Review of a minibinder against an Hcy-binding domain protein

The starting design was a 64-residue, three-helix minibinder that lay across helices and loops of its target, an Hcy-binding domain-containing protein from Endopterygota. All structures and binding effects described here were computed, and none has been checked by experiment.

Target sequence, possibly one domain of the protein: MSEIKVLDGGFSTQLSTHLDEKINGDPLWTARFLITKPKAVFATHLDFLRAGADIIETNTYQATIDGFVKYLGITEEESLEIIRKAVDYAKDAVNVYSKEIENKNVRNRKPLIAGSCGPYGACLHDGSEYTGSYCINISREFLINWHRPRICALLERGVDLLAIETIPCMREAEAIIDLLKEFPDTRAWLSFSCRNDGKSLADGNNFQELAVRCYKNALPGQILAIGVNCIAPQCVTALLQDINKNKLNDIIPLIVYPNSGEKYTVSEGWKKEGEIASLHEFIDEWLDLGVRYIGGCCRTYAADIKQIRSRVDQC

Starting binder sequence: MTYLEIIEEMDQLFEKYGLPFDMKNYEAFKQNATQEDVERFQELIEMAFESQKKYIKEHWGEFS

Co-folded model of the target and the binder:
């Protein structure tokens, strides 16, 4: 069995523990805090490292040139510099963490930094990253050109890999796979926004067919894993279960970072009910499917990552 | 209005229709809300953007 990598959790979720401000509904999500609260960004990364994450993501999911120019009124070059600073904050946290564990009996692998790249829909601020509704009206070439500058900035500043995540539609996934061919030494994972039907991407296309096709059409070895993020934990197995079915070797590595198992009710808000399975109860099942990268998304804290770390270490 | 007051009103609009304020719920909000409330929410989004733009411009030197 290949080594299992533990990812970080919900960046906005953990960041909120370092702020006096509400984050929900912010047009730039957590990206504005790269400018206004760099110490909180750094502290969030460090929390996840201390919890046992092998890979942390930069705070760049919605940090886009267009978003910064339009909604903050800064220049394109200033926008790129903020994206570069996001890498610096993650590197600083890795450096501090590495010194903390230098003479201790802890897992001795150096943490990696993944440059987060959210879909075009995330910059529209209308929830379309969870529907894919924009993709029918936007060309493949536009999407390639839209994604390139952030990817270049992340790579030039020295991320170890790219987190291409929450992709809701076929056209955007294929555009990004083509774009990554311009960077042959770069590694990435590819995770998708899916429906709760155990079958479909957010846009209605078959998830397993598209994800496997993207993996095979990428440069050899460039895509480290395919999978899903920001979905309920109980919905994951059905989406993934046939990808490696009946394979004896050459499994496709899978990646999963679901939301917490909380449910929303009108009277109580977000609650974990006693019979709602937590994500760590699925870990063994997911490992058997070929999952090699596992973490959390929305409403997952450093404490949740610590639990994942503990379970993975028992394997 | 302050940025926090804008966000609080956006929360209240979604709560009125039984939804947590999260943009993944925006389609449900539009389907359930009155046109007046949808228009108010859109206004609040623009106000939030202008508030952040003004704040960042006024303090840019502190962030460099």
């Amino acid at each position: 069995m290949s080594e299992i990598k533990v990812l970080d959790g919900g960046f906005s979720t953990q960041l909120s523990t370092h702020l006096d401000e509400k984050i929900n509904g912010d047009p730039l999500w957590t990206a504005r805090f790269l400018i206004t609260k760099p110490k909180a960004v750094f502290a969030t990364h460090l929390d996840f490292l201390r919890a046992g994450a092998d890979i942390i993501e930069t705070n760049t999911y919605q940090a886009t040139i267009d978003g910064f120019v339009k909604y903050l009124g800064i220049t394109e070059e200033e926008s790129l510099e903020i994206i570069r600073k996001a890498v610096d904050y993650a590197k600083d946290a890795v450096n501090v963490y590495s010194k903390e564990i230098e003479n201790k009996n802890v897992r001795n692998r150096k943490p990696l930094i993944a440059g987060s790249c959210g879909p075009y829909g995330a910059c529209l601020h209308d929830g379309s990253e969870y529907t894919g509704s924009y993709c029918i009206n936007i060309s493949r070439e536009f999407l390639i050109n839209w994604h390139r500058p952030r990817i270049c900035a992340l790579l030039e500043r020295g991320v170890d890999l790219l987190a291409i995540e929450t992709i809701p539609c076929m056209r955007e996934a294929e555009a990004i796979i083509d774009l990554l061919k311009e960077f042959p030494d770069t590694r990435a994972w590819l995770s998708f926004s899916c429906r709760n039907d155990g079958k479909s991407l957010a846009d209605g296309n078959n998830f397993q067919e598209l994800a496997v096709r993207c993996y095979k059409n990428a440069l050899p070895g460039q895509i480290l894993a395919i999978g899903v993020n920001c979905i309920a934990p109980q919905c994951v197995t059905a989406l993934l279960q046939d990808i490696n079915k009946n394979k004896l070797n050459d499994i496709i590595p899978l990646i999963v970072y679901p939301n917490s198992g909380e449910k929303y009710t009108v009277s109580e808000g977000w609650k974990k009910e006693g019979e709602i399975a937590s994500l760590h109860e699925f870990i063994d099942e997911w490992l058997d499917l070929g999952v090699r990268y596992i973490g959390g998304c929305c409403r997952t804290y450093a404490a949740d990552i610590k639990q994942i770390r503990s379970r993975v270490d028992q394997c | 209005m302050t940025y926090l007051e804008i966000i609080e009103e956006m929360d209240q609009l979604f709560e009125k229709y039984g939804l947590p304020f999260d943009m993944k719920n925006y389609e449900a909000f539009k389907q359930n809300a009155t046109q007046e409330d949808v228009e108010r929410f859109q206004e609040l989004i623009e106000m939030a953007f202008e508030s952040q733009k003004k704040y960042i411009k006024e303090h840019w030197g502190e962030f460099s």

The binder's third helix, from Phe49 to Phe63, ran along a surface that included target Arg32, Ile35, Tyr71 and Ile82. Its first helix met the target loop from Glu21 to Asp26, the following loop reached target Trp270, and its second helix rested on target Asp126 and Tyr130.

For Y3F, I7P, D11N and I56R, predicted binding was lower than for the starting design. Binder Tyr3 had hydrogen-bonded to target Asp26, Asp11 had paired with target Lys22, and Ile56 had rested on target Ile35. The candidate could not be placed reliably. Proline may have disrupted the first helix, and arginine may have suited the nonpolar Ile35 poorly.

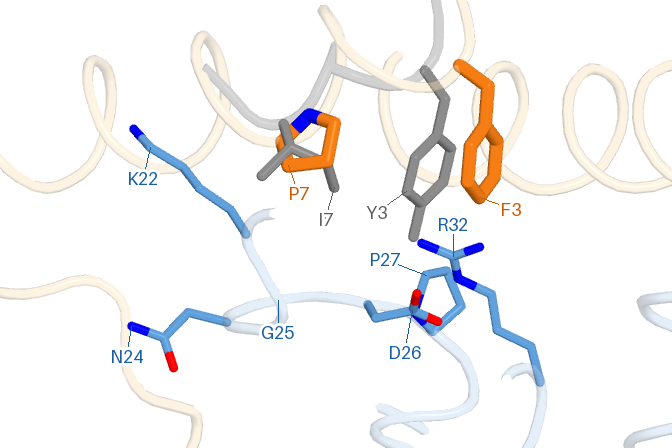
Y3F and I7P are overlaid on the earlier pose near target Lys22, Asp26 and Arg32, with old side chains gray, new ones orange and target residues blue. Only one of the repeated predictions is pictured each time, with dashes for its possible hydrogen bonds; some don't hold up in repeat predictions, and the text doesn't count them.

Modeled engagement of the target by the F49R, I56V and K57R variant waned. Binder Phe49 had lain against target Tyr71 and His125, and Ile56 against target Ile35, while Lys57 had no lasting partner. No dependable pose emerged, but exchanging an aromatic contact for a charge was a plausible cost.

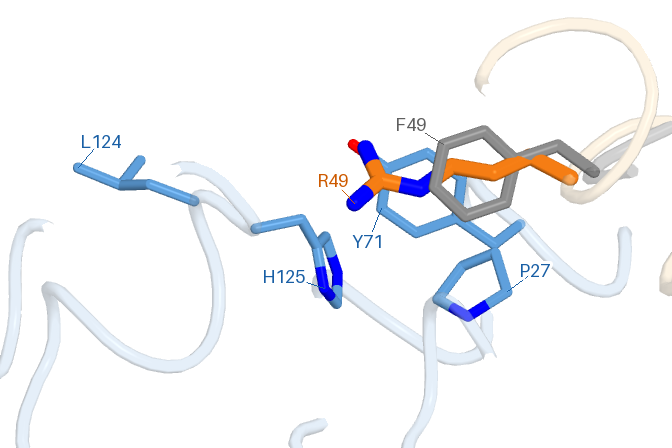
F49R is overlaid on the earlier pose beside target Tyr71 and His125.

The I7D, F21S, K53R and W60N variant was predicted to bind worse. It removed two binder rings, Phe21 from target Gly25 and Trp60 from target Ile74, Glu78 and Ile82, and replaced the lysine that bonded to the backbone of target Lys70. Its placement was uncertain, so the lost nonpolar surface was only a likely explanation.

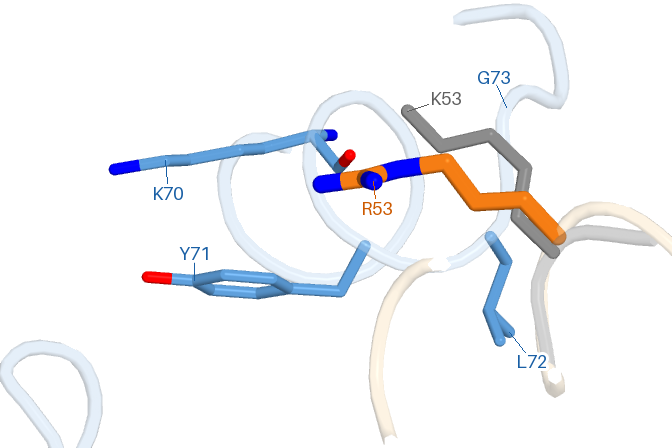
K53R is overlaid on the earlier pose beside target Lys70 through Gly73.

For F49V and K53M, computed binding was lower. The model did not settle on a pose. Valine offered less surface than phenylalanine to target Tyr71 and His125, and methionine could not repeat the lysine's hydrogen bond to target Lys70, so either change could have contributed.

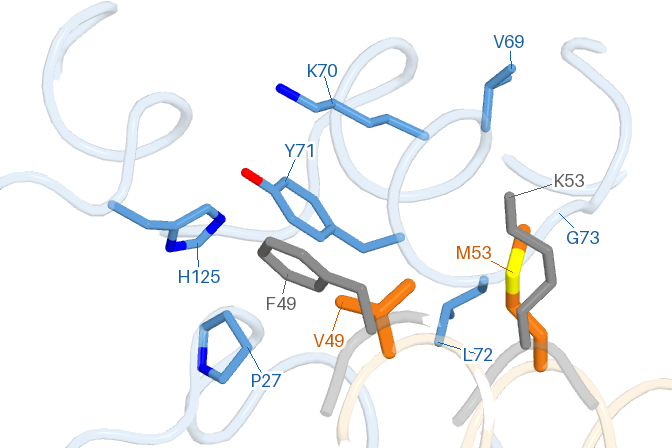
K53M and F49V are shown with target Lys70, Tyr71, Leu72 and His125.

Predicted engagement weakened with Y3H, E8K, F49L and F63V. Binder Glu8 had no regular contact, but the other changes shrank aromatic side chains at the interface, including Phe63 on target Ile35 and Thr36. Reduced packing may have been responsible, although the new contacts could not be established.

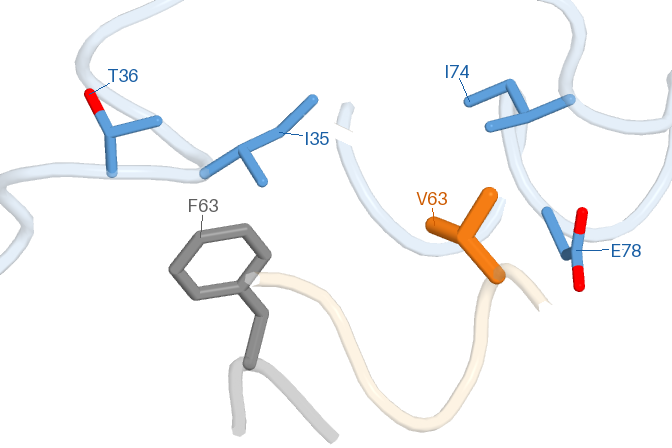
F63V is overlaid on the earlier pose near target Ile35 and Thr36.

The L4W and W60H variant was expected to bind less well. Binder Leu4 had touched target Glu21, where tryptophan may have been too bulky, and histidine offered less nonpolar surface than Trp60 to target Ile74 and Ile82. No trustworthy pose was available to support either reading.

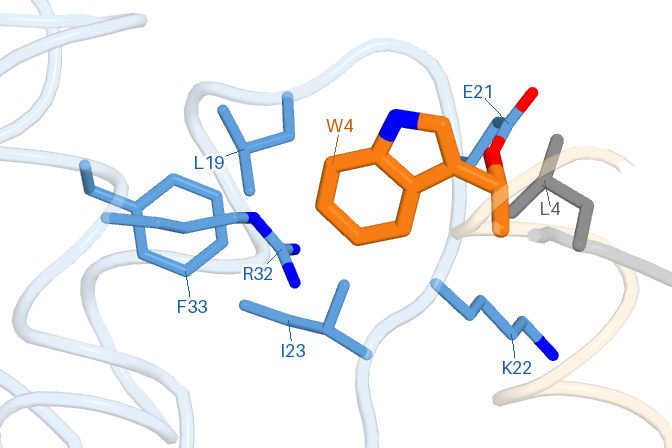
L4W is shown near target Glu21, Lys22 and Arg32.

For F49Y and Q52N, modeled binding was lower. Both changes were conservative, yet the binding position was left unresolved. The added hydroxyl may have fitted poorly near target Tyr71 and His125, or the shorter amide may have missed the hydrogen bond that binder Gln52 made to target Arg32. The starting design remained the running best.

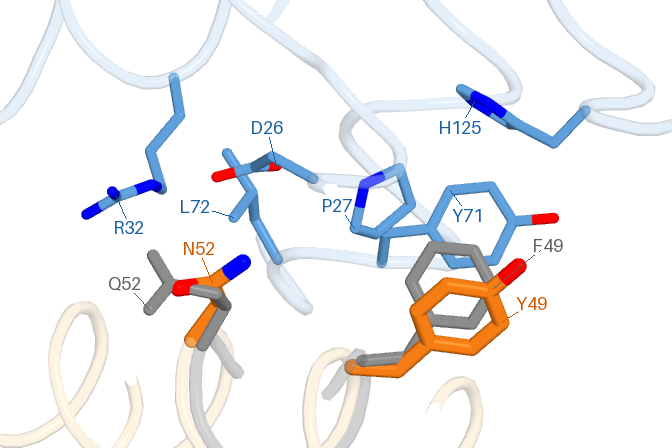
F49Y and Q52N are shown with target Arg32, Tyr71 and His125.

Predicted engagement by the Y3E and K24Q variant intensified. Binder Glu3 formed a salt bridge with target Arg32 in place of the tyrosine's contacts. Binder Gln24 stayed against target Tyr130, as the lysine had, and added a hydrogen bond to the backbone of target Cys230. Either new polar contact could have helped, and both changes were carried forward.

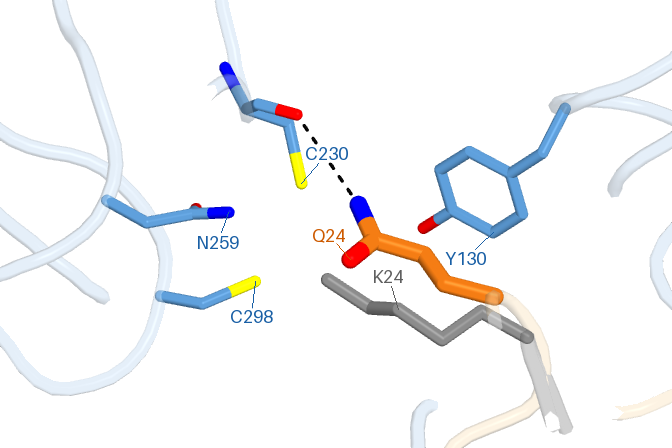
K24Q is shown with target Tyr130, Cys230 and Asn259.

The K53I and I56R variant was predicted to bind far worse than the new running best. Binder Lys53 had lain on target Leu72 and Gly73, and Ile56 on target Ile35 and Leu72. As with the earlier candidate containing I56R, no reliable pose was found. This suggested that the nonpolar patch disfavored a long, charged side chain, though I56R was never tried alone.

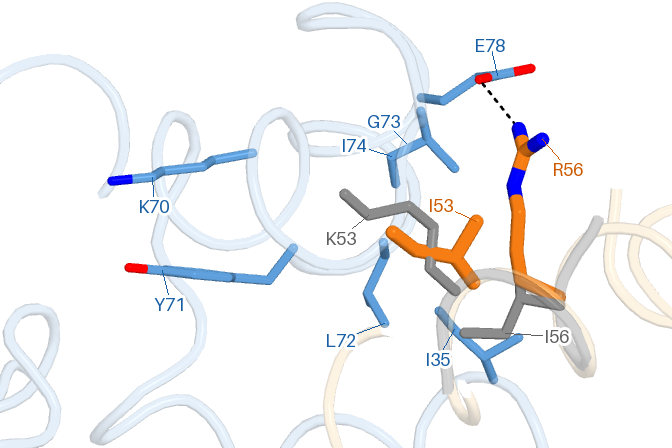
I56R and K53I are shown with target Ile35, Leu72 and Gly73.

For L19F, P20M and Y55E, computed binding was much higher. Binder Pro20 had touched target Tyr264 and Trp270, whereas the longer, flexible Met20 lay against Trp270 and Arg299. Binder Phe19 had no consistent partner, and Glu55 kept the tyrosine's contact with target Thr36. Elsewhere, binder Gln24 gained a hydrogen bond to target Asn259 and Glu27 reached target Thr131, although Trp60 lost its hydrogen bond to target Glu78. The loop and second helix may have seated better as a unit. All three changes joined the running best.

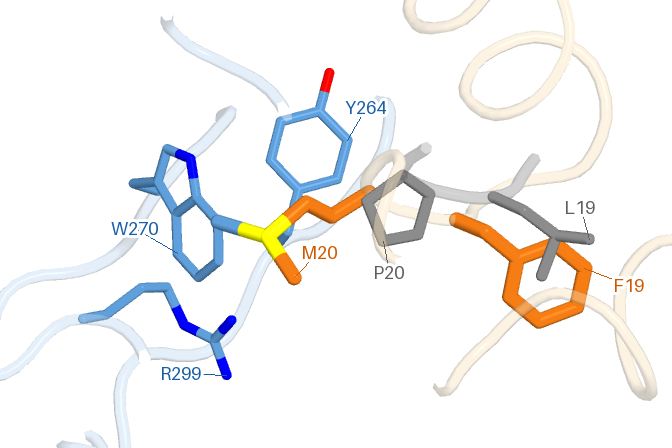
P20M and L19F are shown with target Tyr264, Trp270 and Arg299.

Modeled engagement by the Q24E and F63E variant waned sharply. Binder Glu24 still touched target Tyr130 but lost the hydrogen bonds to Cys230 and Asn259, consistent with a carboxylate lacking the amide's ability to donate them. Binder Glu63 gave up the ring's packing on target Ile35, Ile82 and Lys85. Either loss could explain the drop, and neither change was kept.

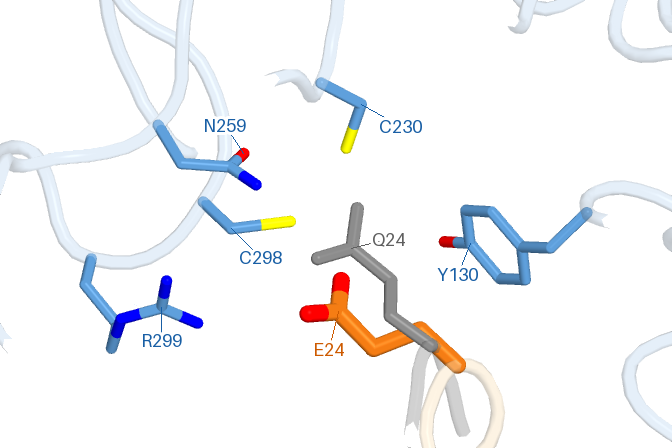
Q24E is shown with target Tyr130, Cys230 and Asn259.

The E3Y, D11N, D22S and I56V variant was predicted to bind better. Binder Asp22 had paired with target Arg299 but also sat near the like-charged target Asp26. Serine removed both interactions, and neighboring Phe21 gained a backbone-to-backbone hydrogen bond with target Asp26, perhaps because repulsion had eased. Binder Asn11 bonded to the backbone of target Asn24, which the aspartate had only grazed. Binder Val56 kept the isoleucine's contacts and added target Thr36. Restoring Tyr3 sacrificed the salt bridge to target Arg32, which therefore appeared dispensable. This candidate became the running best.

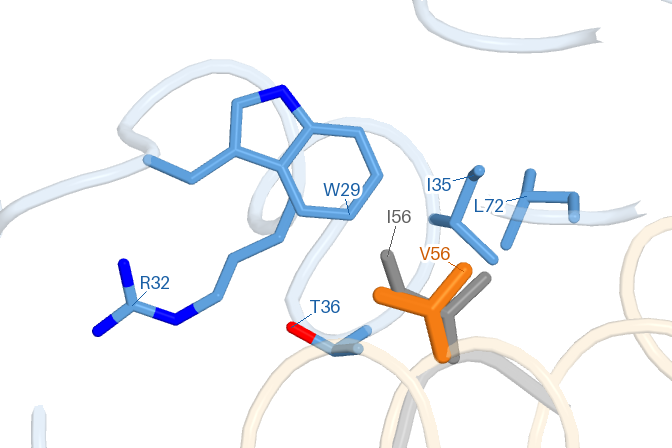
I56V is shown with target Trp29, Arg32, Ile35, Thr36 and Leu72.

For M23Q and W60V, predicted binding was much lower. Binder Met23 had lain against target Asp26, Leu28, Asp126 and Gly127, with a backbone hydrogen bond to Asp26. Glutamine contacted target His125 and Gly127 instead and no longer bridged the two loops. Binder Val60 kept much of the tryptophan's neighborhood but fell short of target Ile82. Both sites probably benefited from larger nonpolar surfaces, and the running best stood.

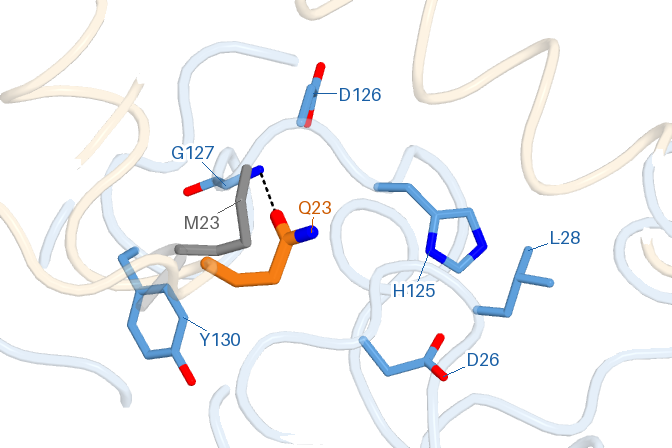
M23Q is shown with target Asp26, Leu28, His125 and Gly127.

Computed engagement declined with L4P, F19L, Q52E and G61K. Binder Glu52 bonded to the target backbone at Leu28 and Trp29, where glutamine had used Pro27 and Trp29, and added a salt bridge to target Arg32. However, binder Pro4 lost the leucine's contact with target Glu21, and Phe21 lost its backbone bond to target Asp26. Binder positions 19 and 61 made little or no contact before or after. Proline may have unsettled the first helix enough to outweigh the new salt bridge.

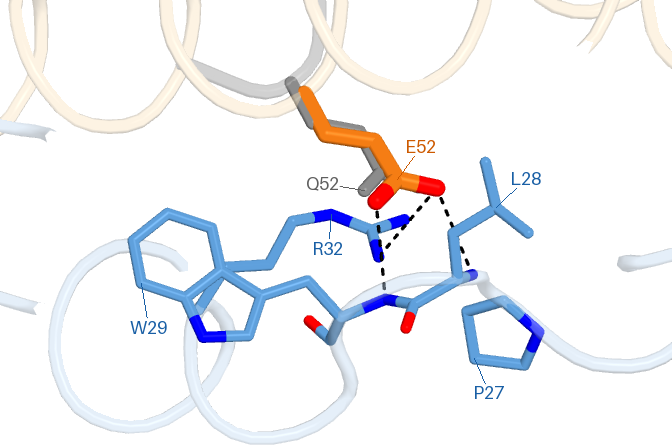
Q52E is shown with target Pro27, Leu28, Trp29 and Arg32.

The best design overall carried D11N, L19F, P20M, D22S, K24Q, Y55E and I56V. Its interface was modeled with confidence, and it was predicted to bind far better than the start.

Final binder sequence: MTYLEIIEEMNQLFEKYGFMFSMQNYEAFKQNATQEDVERFQELIEMAFESQKKEVKEHWGEFS

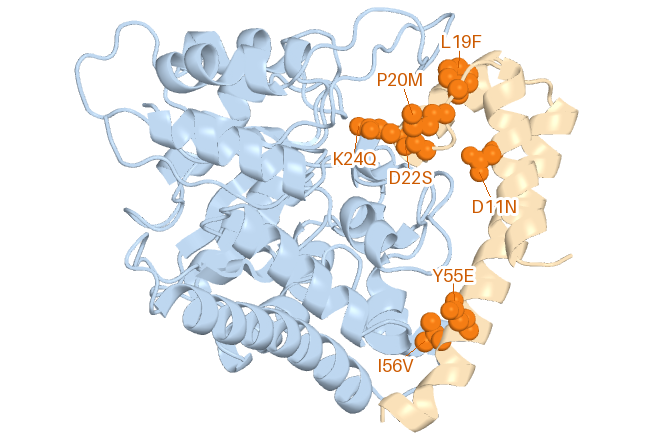
The final complex is shown with the target pale blue, the binder pale orange and side chains that differ from the start as orange spheres.

The predictions favored a largely nonpolar face on the binder's third helix: Phe49 against target Leu28, Trp29 and His125, valine or isoleucine at position 56 against target Ile35 and Leu72, and the large rings of Trp60 and Phe63 over target Ile35 and Ile82. Alongside these, binder Gln52 bonded to the target backbone. Among the target's loops, the predictions favored methionine at binder positions 20 and 23, hydrogen-bonding amides at 11 and 24, and a small neutral residue at 22, near target Asp26. They disfavored candidates with proline in the first helix, arginine at 56, glutamate at 24 or 63, glutamine at 23, or replacements for the rings at 49, 60 and 63. Because every candidate combined changes, each single-position preference remained an inference.